# Shaping a minibinder for a Bosea thermonuclease family protein

The target is a thermonuclease family protein from Bosea, and the sequence used here may be just one domain of it. Its binding site spans helices and loops, mixing aromatic and aliphatic side chains with charged ones.

Target sequence: MDPLNSSRNFLFGAAVLLFCPAVSSAQSYEFRPGQAVAIDGDTLRIGSQRIRLSAMDAPELSQVCRSDAGKATLCGRDSRDALAKLIREGVRCMVETHDRYGREVATCTNAAGLDIGREMIRQGWAVPYWRYGGARYSKAYDEALAADVGMHAGTFIDPEQWRRGERW

Starting minibinder: DEEEDRRNSKLAAEIQKLYRKIVKLGAKPEGVFERKGEIARSPSGKEEAYRALRARLERELAEAERRARQ

Computed backbone of the complex, before any changes:
């Protein structure tokens, strides 16, 4: 049999060993199509594990916004539905930290290679989270504002203020 | 304390509203996201720093409004 084949396998093994120190970010998750569920516009769930999308803040699930004409809209539900569409074909998440509620805080990409947090902001269904990392999404936010998409088609209370009880 | 956090959260929200108005008028305030983050992480002086940023954006909004009328 060809001894060259054995040599190739041996060299391949050595290359794999050199890969180990780069370690694959031990806290990464890869979810196949249908495995991730959008709980709201900034949280996914797989089984008992919850992933909070880093650097962005979405309306609460029960939050309402206002249309251009001043009518109430279900922006919390619309934001959750937008996230559900983005994650439908699979998602890869790189964990950055954990919050005090036991959620993994992660940057995630979908099967199309899109940064999910960035895309949620670009579509107008989330805002950058200025307290942590949001500056990296400023271009997507400016694009959403200029295009009047999502929540920007009308008016809304920032999600942080809504959580604190602010209402019209 | 909680009262201070509430005041600073409100200032940050006002800054965000000013930012949105300026961008919708076609201008781009520089470094706002970075500065808000720096202030949020500062050990002290947050309220004064937020008020300074708000004042800066109030001037930039007035300038953007003036240009839009031309």

The site includes the target's hydrophobic Trp130, Tyr141 and Leu145, acidic Asp142, Asp148 and Asp158, and basic Arg131 and Arg164. The helical binder is 70 residues long, so any residue numbered above 70 belongs to the target.

All structures and binding effects here come from computation, not from measurement. Each mutant is made from the best design so far, called the template, and is compared with it.

## The margins of the interface

What does Glu14→Gln, which removes a negative charge from the binder's first helix, do?

Result: The mutant comes out far ahead in the prediction and becomes the template. Neither side chain makes steady contact with the target. Elsewhere, binder Asp5 gains a salt bridge to target Arg131, and binder Phe33 loses contact with target Trp130. The change in charge may act indirectly, but the contacts do not clearly explain so large a gain.

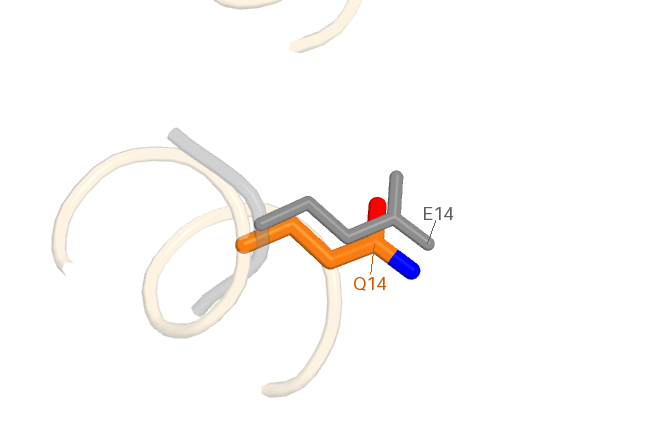
Glu14→Gln, with the old side chain gray and the new one orange; target residues, blue in close-ups, are too distant to be drawn here. These views use one predicted model apiece and draw its polar contacts as dashes; the text follows the consensus of the predictions, so the two can differ.

How does Lys36→Met, in the second helix, fare?

Result: It is predicted to be beneficial, and it joins Gln14 in the template. Lysine only grazes target Trp130, whereas methionine rests against it, and an uncharged, flexible chain plausibly suits that ring better. Binder Lys24 also gains contact with target Leu145, as does binder Ala40 with target Arg131.

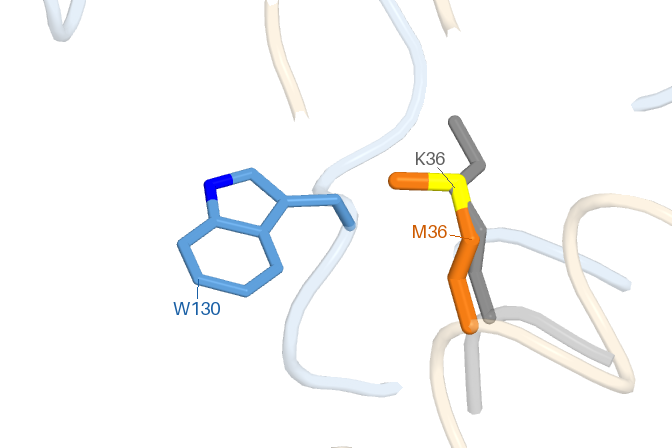
Lys36→Met beside target Trp130.

## The surface around target Tyr141 and Leu145

What happens with Phe33→Arg, which swaps a ring in the second helix for a charged chain?

Result: This is a far poorer predicted binder. Phenylalanine nestles against target Pro128, Ala135 and Tyr141, while the arginine mutant cannot be placed on the target with confidence. A charge is probably hard to accommodate in this largely nonpolar patch.

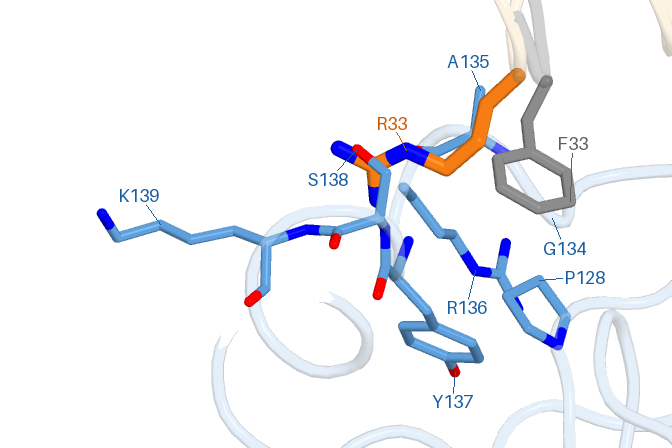
Phe33→Arg laid onto the template's pose, with target Pro128 and Gly134 through Lys139.

And Tyr19→His, a smaller ring in the first helix?

Result: The mutant falls far behind in the prediction. Tyrosine lies against target Tyr141 and Leu145 and hydrogen-bonds to Asp142. Histidine keeps only Leu145, and the binder sits differently. The shorter, more polar ring seems unable to span both the hydrophobic surface and the acid.

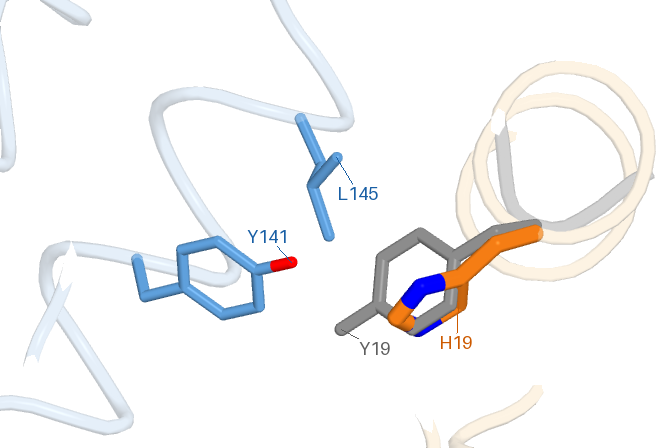
Tyr19→His near target Tyr141 and Leu145, with the old binder laid onto the new pose.

What about an aliphatic side chain, with Phe33→Leu?

Result: The mutation is predicted to be neutral, so the template keeps Phe33. Leucine retains target Pro128 and Ala135 and trades Tyr141 for Ser138. Taken with the arginine mutant, this suggests that hydrophobic character matters more here than aromaticity.

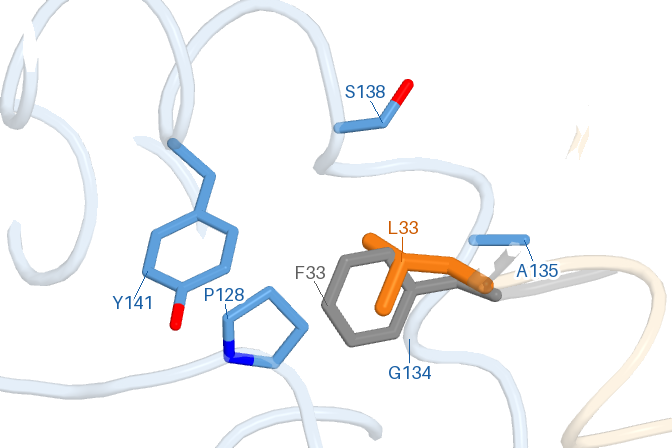
Phe33→Leu among target Pro128, Gly134, Ala135, Ser138 and Tyr141.

How does the design respond to Lys24→Met, late in the first helix?

Result: It is expected to hurt badly. Lysine lays its chain along target Leu145, forms a salt bridge with Asp148 and hydrogen-bonds to the backbone of His152. Methionine ends up by target Trp130, Ser138, Tyr141 and Asp142 in a different binding pose. Lysine's charged tip likely helps hold the binder in register.

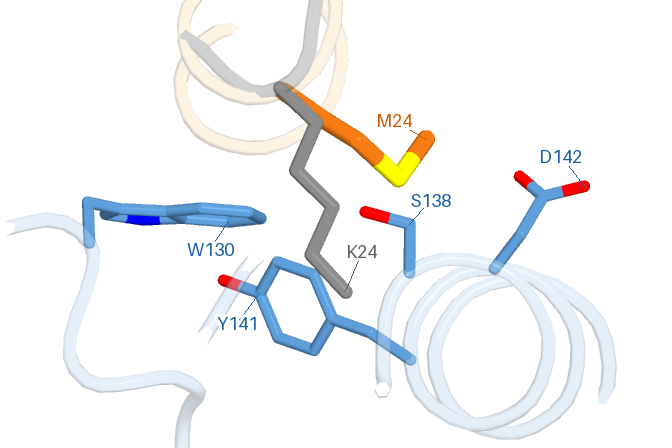
Lys24→Met with target Trp130, Ser138, Tyr141 and Asp142, the old binder laid onto the new pose.

## The loop around target Trp130

What does trimming a side chain with Met36→Ala do?

Result: Predicted binding is about the same, and Met36 stays. Alanine only brushes target Trp130, while binder Phe33 picks up target Gly134. The earlier gain at position 36 may therefore owe more to removing lysine than to methionine's contact with the ring.

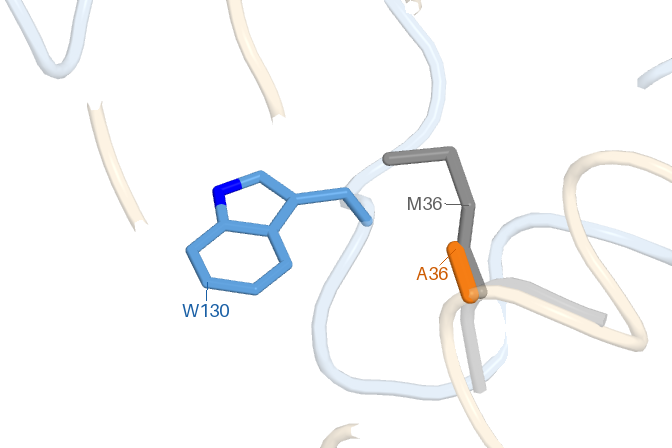
Met36→Ala next to target Trp130.

And a branched side chain, Met36→Val?

Result: This mutant comes out behind in the prediction. Valine keeps target Trp130 and adds Arg131, and binder Gln16 and Tyr19 gain contacts too. However, binder Asp5 loses its salt bridge to Arg131, and binder Ala12 and Ala13 part from Trp130 and Asp158 respectively. Since alanine is tolerated, the likely trouble is valine's branching close to the backbone, which suits helices poorly.

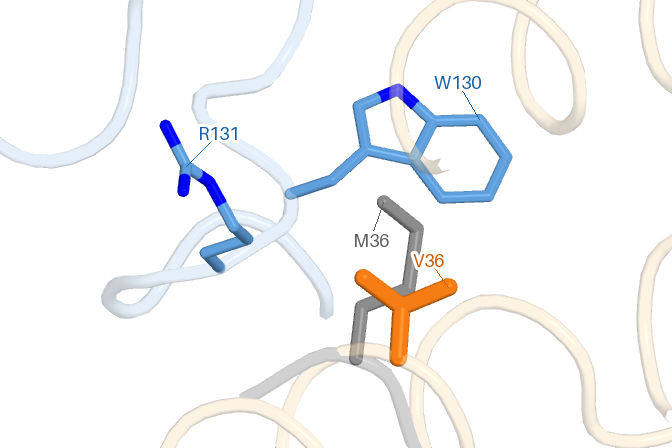
Met36→Val with target Trp130 and Arg131.

What follows from adding bulk to the second helix with Gly37→Trp?

Result: The prediction is essentially unchanged, and so is the template. Glycine hardly reaches target Trp130 and Arg131, while tryptophan leans on Tyr132 and Gly133. Touching more of the target need not improve a design.

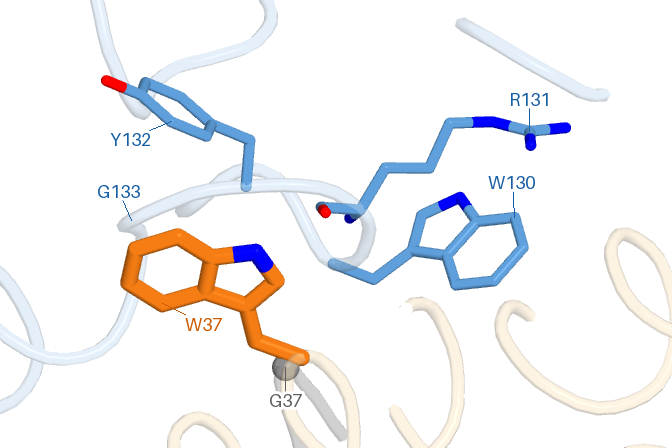
Gly37→Trp alongside target Trp130, Arg131, Tyr132 and Gly133.

How does Phe33→Tyr, which adds a hydroxyl, compare?

Result: It comes out level in the prediction and is not kept. Tyrosine preserves the contacts with target Pro128, Ala135 and Tyr141 and adds Trp130. Binder Gln16 also meets Trp130, giving up its hydrogen bonds to Tyr141 and the Pro128 backbone. Again, a mostly hydrophobic side chain appears sufficient at position 33.

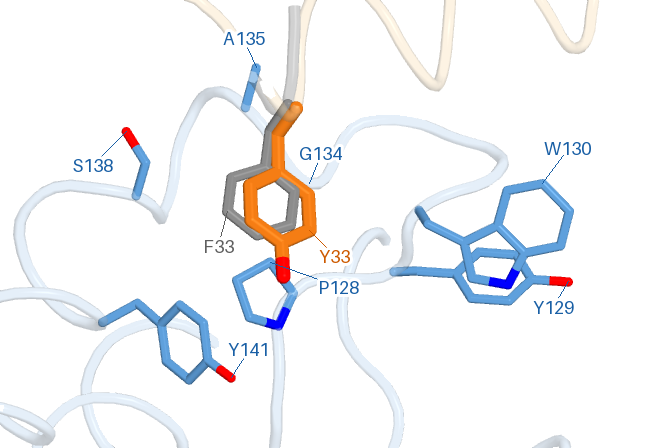
Phe33→Tyr among target residues including Pro128, Trp130, Ala135 and Tyr141.

What is the effect of Gln16→Arg in the first helix?

Result: It is predicted to be deleterious. Arginine exchanges glutamine's hydrogen bonds to target Tyr141 and the Pro128 backbone for contact with Trp130 and a salt bridge to Asp158. Binder Tyr19 gains packing against Asp142, but Ser9 loses its packing against Arg164, and Lys24 against Leu145. Phe33→Tyr sheds the same hydrogen bonds without penalty, so arginine's size or charge is the likelier cause.

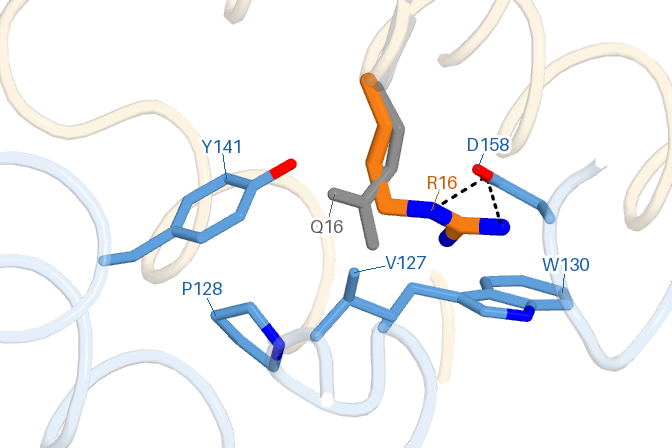
Gln16→Arg with target Val127, Pro128, Trp130, Tyr141 and Asp158.

Where does Ala40→Gln, in the second helix, leave the design?

Result: It is expected neither to help nor to hurt, and Ala40 remains. Alanine already touches target Arg131. The longer glutamine also reaches Trp130, as does binder Ser9, but these additions seem to count for little.

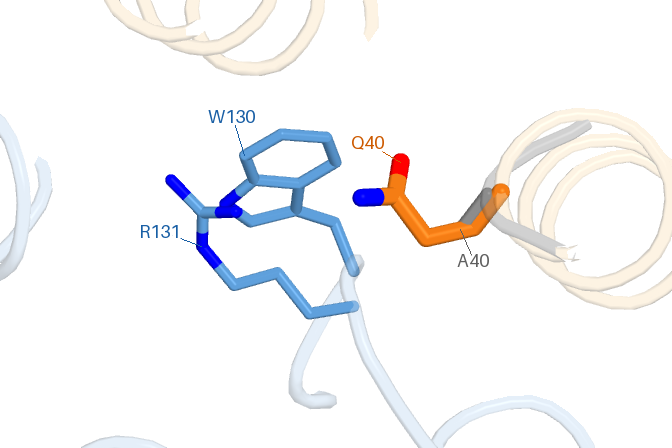
Ala40→Gln beside target Trp130 and Arg131.

What about Tyr50→Leu, in the third helix?

Result: The mutant is about as good a predicted binder as the template, which stays. Both side chains sit against target Trp130, and binder Ala40 now does too. An aliphatic partner apparently serves this ring as well as an aromatic one.

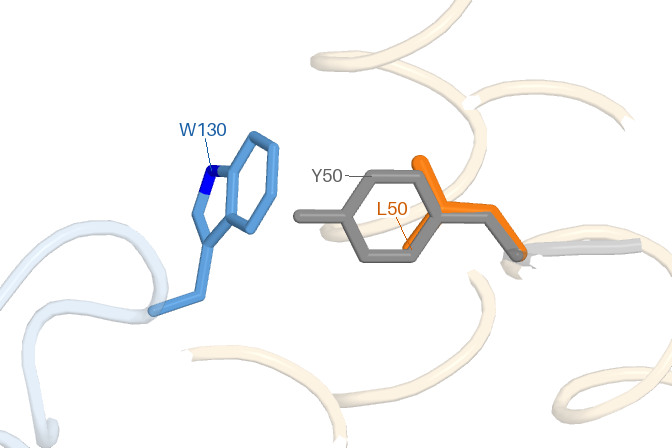
Tyr50→Leu next to target Trp130.

## The polar patch around target Arg164

What does reversing a charge early in the first helix, with Arg6→Asp, do?

Result: The swap is predicted to be neutral and is not carried forward. Binder Arg6 sits near the similarly charged target Arg164, and aspartate turns that pairing into a salt bridge. The contacts do not explain the lack of benefit, though water may screen these charges.

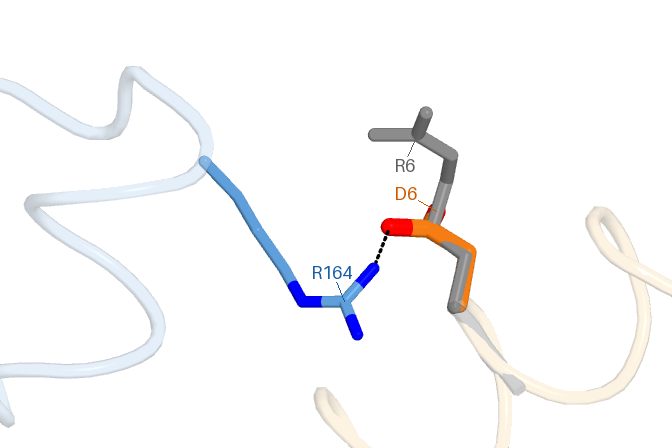
Arg6→Asp near target Arg164.

How does Ala13→Asn, midway along the same helix, fare?

Result: The prediction hardly moves, so Ala13 stays. Either residue touches target Asp158 and Gln161. Binder Ser9 loses its packing against Arg164, and Gln16 again trades its hydrogen bonds for contact with Trp130, suggesting that those bonds are replaceable.

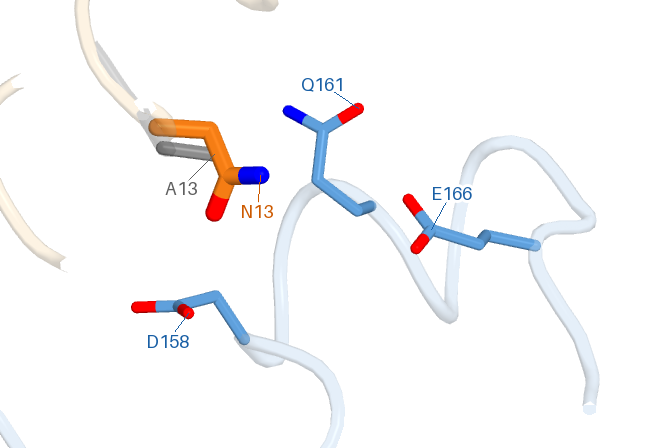
Ala13→Asn with target Asp158, Gln161 and Glu166.

And Asp5→Thr, which removes a charge near the binder's N-terminus?

Result: It roughly ties in the prediction, leaving the template as it is. Aspartate forms salt bridges with target Arg131 and Arg164, which threonine only skims, and binder Gln16 loses its hydrogen bonds as well. Aspartate also lies near target Glu160, so relief of that repulsion may offset the losses.

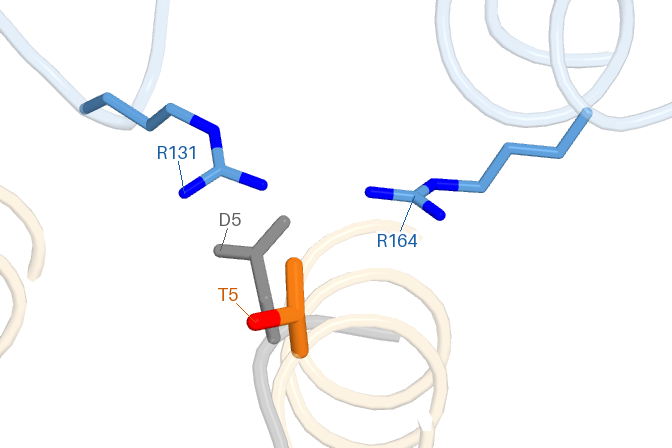
Asp5→Thr near target Arg131 and Arg164.

## The interface as a whole

The best design carries Glu14→Gln and Lys36→Met. It is a far better predicted binder than the starting design, and its interface is modelled with confidence.

Final sequence: DEEEDRRNSKLAAQIQKLYRKIVKLGAKPEGVFERMGEIARSPSGKEEAYRALRARLERELAEAERRARQ

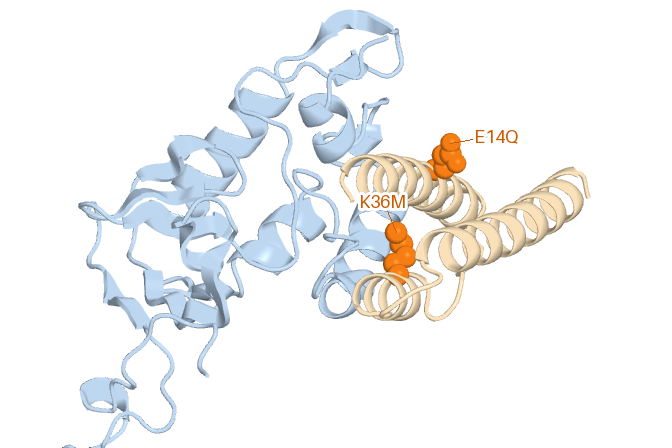
The final complex, with the target pale blue, the binder pale orange and the side chains from Glu14→Gln and Lys36→Met as orange spheres.

The predictions favor an interface carried by binder positions 19, 24 and 33. Position 19 suits a tyrosine that reaches target Tyr141, Leu145 and Asp142. Position 24 suits a lysine whose tip meets Asp148 and the His152 backbone. Position 33 calls for a hydrophobic side chain against Pro128 and Ala135, whether phenylalanine, leucine or tyrosine. Binder Ser9, Arg20, Val23 and Lys28 also engage the target, though their importance is untested.

Around that core, the predictions prefer glutamine to glutamate at position 14, and methionine or alanine at position 36. Positions 5, 6, 13, 37, 40 and 50 tolerate the mutations tried, and extra contacts or a new salt bridge there bring no clear predicted gain. The choices to avoid are arginine at 16, lysine or valine at 36 and, above all, histidine at 19, methionine at 24 and arginine at 33.